Scientist: How does an antibody grip a site where greasy side chains lie among charged groups and exposed backbone?

Colleague: It has to cover the nonpolar patches without stranding polar groups away from water. Here the site is on the type VI secretion system protein ImpM from Xanthomonadales, possibly a single domain of it. Every structure and binding outcome we discuss is computed, and none is measured in an assay.

Scientist: The target sequence is: MFAASVVGEFGFFGKIPALGDFVTRSLPRDQVGLADEWMQHGLFTLRSISETWLDSYLVAPVWQFILPAGIWSPAPLCGALMPSVDRVGRYFPVIAFAPIGIDPMAEAAMLWRRMSRLAQVLPSVLHQQLDAETTLGLLQDPHINDAEDWRRILSLDDFNAYGDKSIWWSERTQYSPLREINHRGKPDADLFLRLFGH

The starting antibody Fv is: VH: EVQLVESGGGLVQPGGSLRLSCAASGFTSIRVYIHWVRQAPGKGLEWVASILRALILISYADSVKGRFTISADTSKNTAYLQMNSLRAEDTAVYYCARQRVRYDDGDRRGFDYWGQGTLVTVSS VL: DIQMTQSPSSLSASVGDRVTITCRASQSISSSLAWYQQKPGKAPKLLIYSASTLQSGVPSRFSGSRSGTDFTLTISSLQPEDFATYYCQQYYLLTLTFGQGTKVEIK

The two are predicted to dock like this:
């Protein structure tokens, strides 16, 4: 009955500069565990293979993503992640995500606009050092005032909500071009290296 | 040679605004924090604000939140401090300083280079 | 915020004396503490970081130590050029704080 949103309620997990430890808001515990395991292993791997890992980590863009059903959740997930840091300067990403409906492409324009807004506001956590409750409120406040042409970045025909392929993309920054990455199966260390390692 | 040069200080009335600049040379500023530290006449050092350019990670002292804005221009290797709603107690010499981060562990260090400071006087 | 309490606020000593300045943090800051020297009319100069690591170019008569939340700057044999005000500074948090300073006067 709900035509209002293809996307469920966003929550987030990771480190934010306002707090001295890991923070979670409005995400199922098992999904947090999967994200945490992936990012911990990914960051460990990046640090193990790169003497200059911090240079690539610090300039990684905001990555947006869609995961198919059965990867971290029975439902497909959409979200964004970026490099982050806690109050004492320890580096670890912040990730925000929400479930999307069974047919996420039925209202693709709404999905892309919501994801674009998520990517635009997530950096405010660092820029303004938002606390956890303010961060959650910002992520869950759906505004429809987005950049156009998001459909040109992603092919709707390539995503299968019941497949095994996730799609990851970034916005253009002064440090990196717009990028798209496809990944099969669960997020792993190779994916993390492609997102944060260059 | 590493150098930091502040500019933009001067005399301003209460409620006024000034913009300070910290021009950096001799290093790439992407992986360093740039800090503003002030010192009122006859007083100690007070940290004001910082920026890590790469993440655009910005921190403020409580005494200046909402009034001061720190920013950076990577093309000019320059950090800025926009000071609005100035008060008499903002009168100080304003220094900019560099804090490096180690490659191997990400640990921060002390402020290894300082500018010579620029004086801001807020008085009627 | 973390408060940094320095003592003494001032002291007088003779050339050759051993001088000790203490700084106490209001909570644990690990070893994320720096010491600075500032002479009148000049910018501060970094002496020690990470509580005990001597900055390059700083004379070996300067040393730092930590015991819990208490930090100490020691000048083993005071020289005429050591007349200055000394500040400790925590950088454990992204929001930084300095001690109020210790003025060292040469007799």
């Amino acid at each position: 009955m709900f035509a209002a949103s293809v996307v469920g309620e966003f929550g987030f997990f990771g480190k934010i500069p306002a707090l001295g430890d890991f923070v979670t808001r409005s995400l199922p515990r098992d999904q947090v565990g999967l994200a945490d395991e992936w990012m911990q292993h990914g960051l460990f791997t990046l640090r193990s293979i790169s003497e200059t890992w911090l240079d690539s980590y610090l300039v990684a863009p905001v990555w947006q993503f869609i995961l198919p059903a059965g990867i971290w959740s029975p439902a497909p997930l959409c979200g964004a992640l970026m490099p982050s840091v806690d109050r004492v300067g320890r580096y670890f990403p912040v990730i925000a995500f929400a479930p999307i409906g069974i047919d996420p492409m039925a209202e693709a324009a709404m999905l892309w606009r919501r994801m674009s807004r998520l990517a635009q506001v997530l950096p405010s956590v660092l820029h303004q050092q938002l606390d956890a409750e303010t961060t959650l409120g910002l992520l869950q406040d759906p505004h429809i005032n987005d950049a156009e042409d998001w459909r040109r970045i992603l092919s709707l025909d390539d995503f299968n909500a019941y497949g095994d392929k996730s799609i990851w993309w970034s916005e253009r920054t002064q440090y990196s071009p717009l990028r798209e990455i496809n990944h099969r199966g669960k997020p792993d260390a190779d994916l993390f290296l492609r997102l944060f390692g260059h | 040679e590493v150098q930091l040069v502040e500019s933009g200080g001067g005399l301003v009335q209460p409620g006024g605004s000034l913009r300070l600049s910290c021009a950096a040379s001799g290093f790439t500023s992407i992986r360093v924090y740039i800090h503003w530290v002030r010192q009122a006449p006859g007083k100690g050092l007070e940290w004001v604000a910082s920026i890590l350019r790469a993440l655009i990670l910005i921190s403020y002292a409580d005494s200046v939140k909402g009034r001061f804005t720190i920013s950076a221009d990577t093309s000019k290797n320059t950090a800025y401090l926009q000071m609005n709603s100035l008060r008499a107690e903002d009168t100080a010499v304003y220094y900019c300083a560099r804090q490096r981060v180690r490659y191997d562990d990400g640990d921060r260090r002390g402020f290894d280079y300082w500018g010579q400071g620029t004086l801001v006087t807020v008085s009627s | 915020d973390i408060q940094m309490t320095q003592s003494p606020s001032s002291l007088s000593a003779s050339v050759g004396d051993r001088v000790t300045i203490t700084c106490r943090a209001s909570q644990s800051i690990s070893s994320s503490l720096a010491w600075y020297q500032q002479k009148p009319g000049k910018a501060p100069k970094l002496l020690i970081y990470s509580a005990s690591t001597l900055q390059s170019g700083v004379p070996s008569r300067f040393s730092g130590s930590r015991s819990g939340t208490d930090f100490t700057l020691t000048i083993s044999s005071l020289q005429p050029e050591d007349f200055a005000t000394y500040y400790c500074q925590q950088y454990y948090l992204l929001t930084l704080t300095f001690g109020q300073g210790t003025k060292v006067e040469i007799k």

Numbering runs sequentially along each chain. How do the two meet?

Colleague: Heavy-chain L55 and L57, in CDR-H2, rest against target P17, L58, P83, V85 and L126. Heavy-chain R31 forms a salt bridge with target D55, while CDR-H3 lies near target W53 and L54. Light-chain Y92, L93 and L94 cover target R87 and V88.

Scientist: What do heavy-chain V101I and R102D do in the first round?

Colleague: Predicted binding is stronger, and this becomes the parent. V101 packs against target L54, whereas I101 only grazes target L54 and Y91. Position 102 brushes target L54 with either charge. These contacts don't explain the gain, and neither mutation can take sole credit.

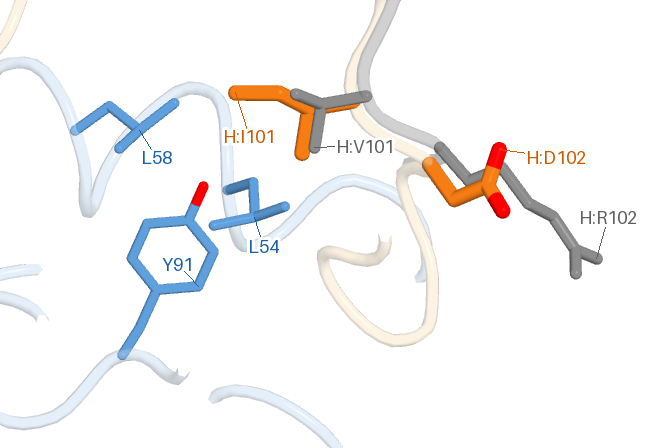
Heavy-chain V101I and R102D near target L54, L58 and Y91, with old side chains gray, new ones orange and target residues blue. Here and below, any dashes link polar atoms that lie close in one sampled model; the text goes by what most predictions agree on, which may be fewer bonds.

Scientist: Next come heavy-chain R31V and L57R.

Colleague: They are predicted to impair binding severely, and no reliable pose emerges. Valine cannot replace R31's salt bridge to target D55, and arginine brings a charge where L57 meets target P17, V85 and L126. Either could be costly.

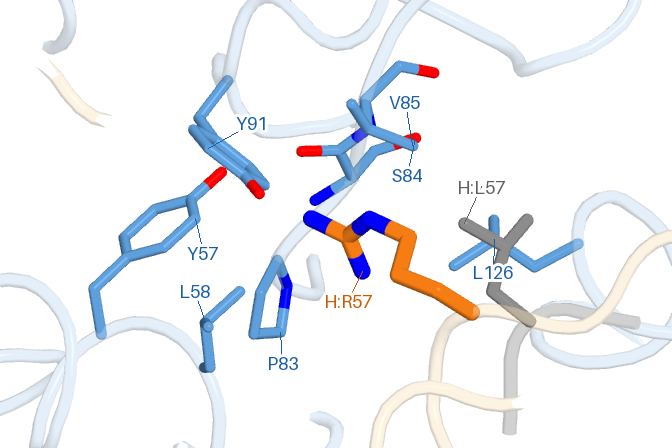
Heavy-chain L57R with target residues including P83, V85 and L126.

Scientist: What about heavy-chain L55F with D105Y?

Colleague: Predicted binding is weaker. F55 keeps leucine's contacts with target L58 and L126 but trades P83 for S84, V85 and Y91. Y105 only skims target R47, as the aspartate does, and Y91. The ring at 55 may fit less well despite its wider reach, or losing the charge at 105 may matter.

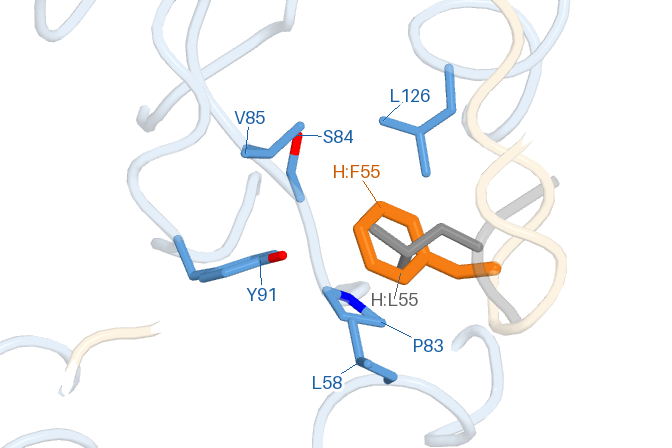
Heavy-chain L55F among target L58, P83, V85, Y91 and L126.

Scientist: And heavy-chain I30N with I101S?

Colleague: That pair is predicted to diminish binding sharply, leaving the pose uncertain. In the parent, I30 leans on target V59, and I101 lightly touches target L54 and Y91. Both replacements are polar, so the likely cost is lost nonpolar cover at one or both spots.

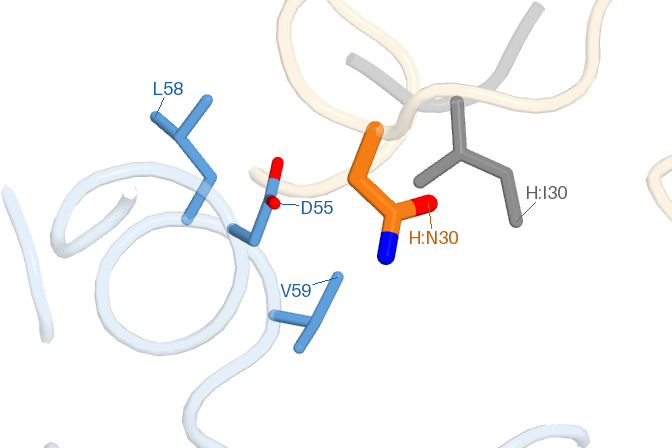
Heavy-chain I30N, laid onto the earlier design's pose, beside target D55, L58 and V59.

Scientist: How do heavy-chain L57V and D105I fare?

Colleague: They are predicted to impair binding. V57 still reaches target P17, V85 and L126, though a shorter side chain may fill the space less well. I105 loses the faint contact with target R47, while heavy-chain L55 picks up target S84. Both pairs that remove D105 fall behind, which hints that its charge helps without isolating it.

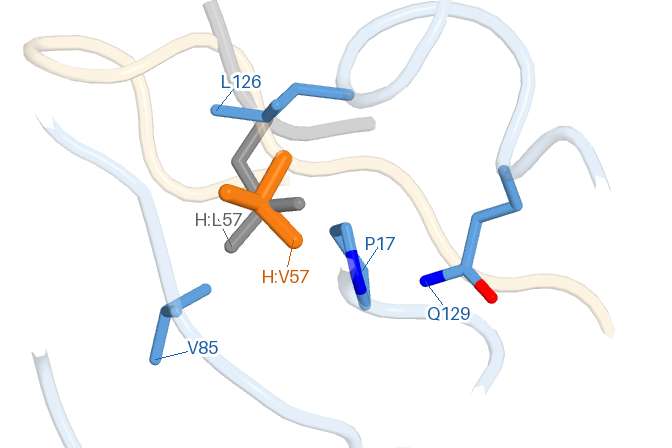
Heavy-chain L57V with target P17, V85, L126 and Q129.

Scientist: Now heavy-chain I56L alone?

Colleague: Predicted binding is essentially unchanged, so the parent stays. Packing against target H127 gives way to glancing contact with L126 and H127, and heavy-chain R31 gains a hydrogen bond to the backbone of target D55. Isoleucine's exact shape seems unimportant here.

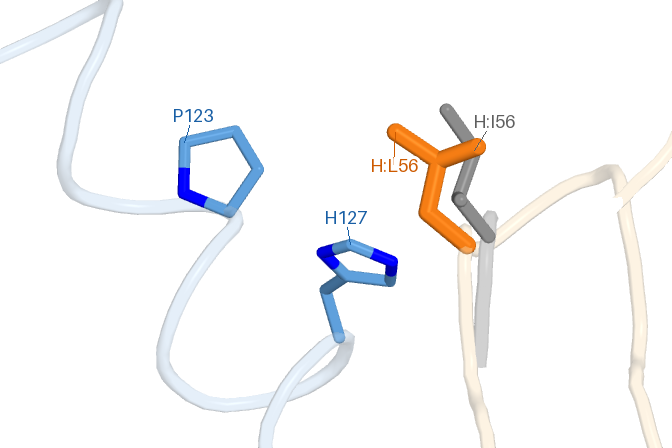
Heavy-chain I56L near target P123 and H127.

Scientist: What happens with heavy-chain R108S?

Colleague: It is predicted to diminish binding. The arginine, in CDR-H3, just reaches target V88 and G89, while serine makes no lasting contact. A long side chain that donates hydrogen bonds may be useful beside that stretch of backbone.

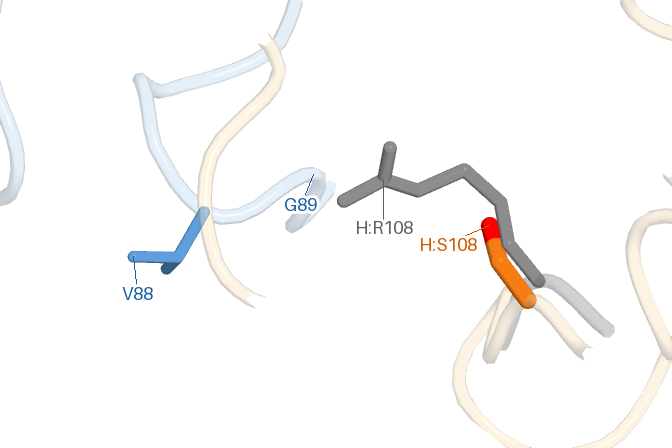
Heavy-chain R108S near target V88 and G89.

Scientist: And heavy-chain I58L?

Colleague: This is predicted to improve binding, and it joins the parent. Position 58 keeps its backbone hydrogen bond to target Q129 but loses a backbone bond with target L126 and packing on H127. Neighboring heavy-chain L57 gains packing on target Q129. Moving the branch away from the backbone may let CDR-H2 settle differently, but the contacts alone don't account for the gain.

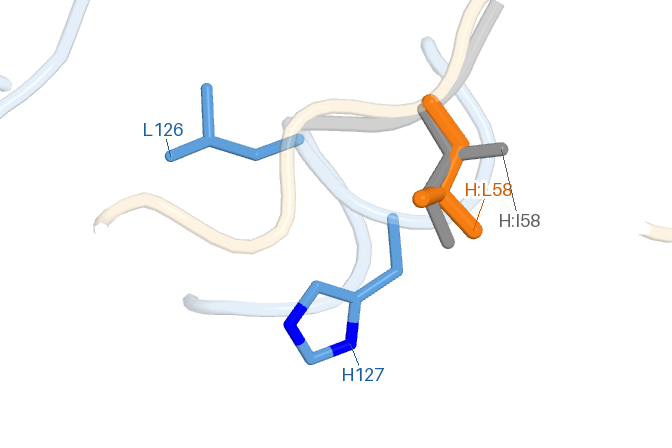
Heavy-chain I58L beside target L126 and H127.

Scientist: What does heavy-chain D104S do?

Colleague: Predicted binding is weaker. D104 makes a backbone hydrogen bond to target W53, whereas S104 merely brushes target R47, E51 and W53. Heavy-chain L55 adds contact with target V85, evidently too little to compensate. The larger side chain may help hold CDR-H3 in position for that bond.

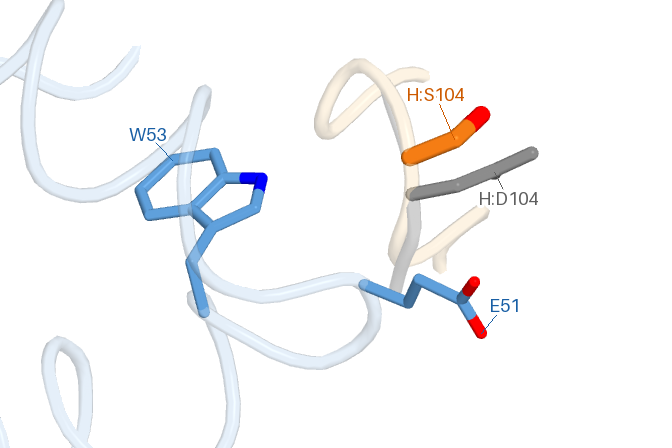
Heavy-chain D104S near target E51 and W53.

Scientist: Take heavy-chain R108P together with light-chain Y92N.

Colleague: Predicted binding is much weaker, with no dependable pose. In this parent, heavy-chain R108 hydrogen-bonds to the backbone of target V88, and light-chain Y92 packs against the same residue. Proline cannot donate that bond and constrains the loop, while asparagine lacks the ring. V88 probably loses both partners.

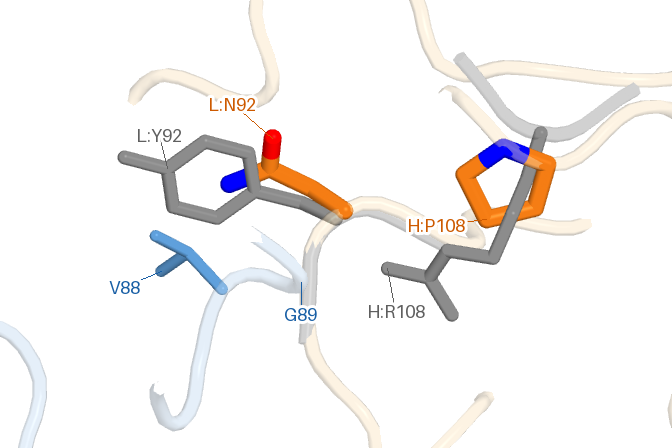
Light-chain Y92N and heavy-chain R108P around target V88 and G89.

Scientist: What about heavy-chain L58F?

Colleague: It is predicted to impair binding greatly. F58 keeps the backbone bond to target Q129 and adds packing on H127. Heavy-chain I56 swaps its packing on target H127 for a backbone bond, and heavy-chain L55 gains target V85 and Y91. These additions don't explain the drop, though the bulky ring may strain the loop's fit.

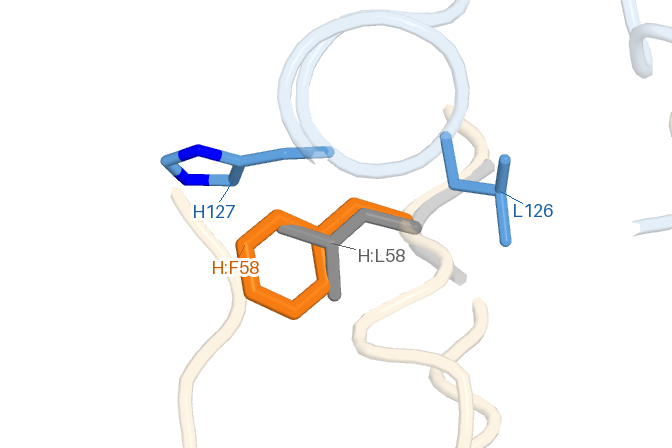
Heavy-chain L58F beside target L126 and H127.

Scientist: And heavy-chain R31K with L58T?

Colleague: The combination is predicted to diminish binding. K31 preserves the salt bridge to target D55 and adds packing on target L58. T58 keeps the bond to target Q129 and hydrogen-bonds to the backbone of H127, but heavy-chain L57 loses its packing on Q129. Threonine branches next to the backbone, like isoleucine, so it may undo leucine's benefit, although the lysine could also contribute.

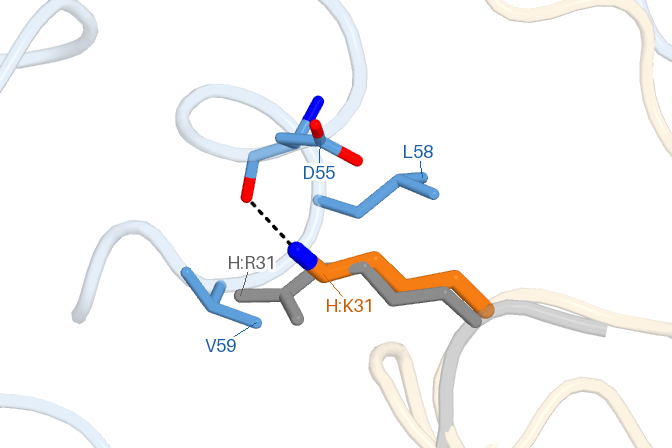
Heavy-chain R31K with target D55, L58 and V59.

Scientist: How about heavy-chain I56G with Y103S?

Colleague: They are predicted to boost binding substantially, giving a new parent. G56 replaces side-chain packing on target H127 with a backbone-to-backbone hydrogen bond. S103 gives up tyrosine's backbone bond to target W53 and only skims target E51 through L54. Elsewhere in the heavy chain, I30 gains packing on target V59, L58 bonds to the backbone of target L126, and G106 makes a backbone bond to target Y91. Smaller side chains may let both loops seat better, but the two mutations' shares can't be separated.

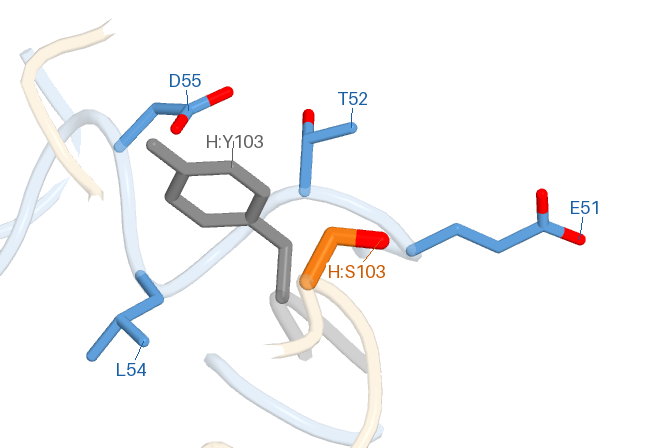
Heavy-chain Y103S near target E51, T52, L54 and D55.

Scientist: What do heavy-chain L57K and D104N do?

Colleague: Predicted binding is far weaker. K57 still contacts target P17 and L126 and now hydrogen-bonds to Q129, but it loses V85. N104 retains the backbone bond to target W53. Heavy-chain L58 and G106 lose their backbone bonds to target Q129 and Y91, respectively. As with arginine earlier, a charge at 57 looks ill suited to this nonpolar patch, though neither appears alone.

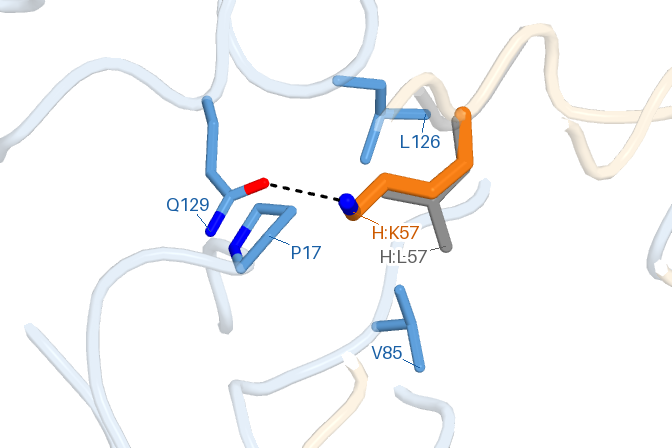
Heavy-chain L57K with target P17, V85, L126 and Q129.

Scientist: Which design comes out best overall?

Colleague: The one carrying heavy-chain V101I, R102D, I58L, I56G and Y103S. Its predicted binding is far stronger than the starting antibody's, and its interface is confidently modelled. Its sequence is: VH: EVQLVESGGGLVQPGGSLRLSCAASGFTSIRVYIHWVRQAPGKGLEWVASILRALGLLSYADSVKGRFTISADTSKNTAYLQMNSLRAEDTAVYYCARQRIDSDDGDRRGFDYWGQGTLVTVSS VL: DIQMTQSPSSLSASVGDRVTITCRASQSISSSLAWYQQKPGKAPKLLIYSASTLQSGVPSRFSGSRSGTDFTLTISSLQPEDFATYYCQQYYLLTLTFGQGTKVEIK

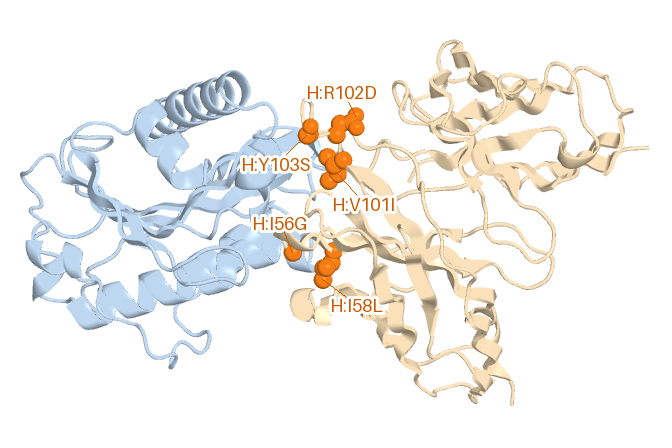
The whole final complex, with the target pale blue, the binder pale orange and side chains that differ from the start as orange spheres.

Scientist: So what does this target want from a binder?

Colleague: The predictions favor leucines at heavy-chain 55 and 57 over the nonpolar patch around target L126, with backbone hydrogen bonds from positions 56 and 58 to target L126, H127 and Q129. Leucine is the preferred residue tried at 58, and glycine at 56 does well paired with serine at 103. Heavy-chain I30 and I101 give nonpolar cover to target V59 and L54, and R31 supplies a positive charge for target D55. Heavy-chain D104 bonds to target W53, while heavy-chain R108 and light-chain Y92 to L94 hold target R87 and V88.

The clearest things to avoid are phenylalanine at heavy-chain 58 and serine at 104 or 108. Paired mutations also argue, less firmly, against a positive charge at heavy-chain 57, polar residues at 30 and 101, and losing the aspartate at 105. Extra contacts alone do not guarantee stronger predicted binding here.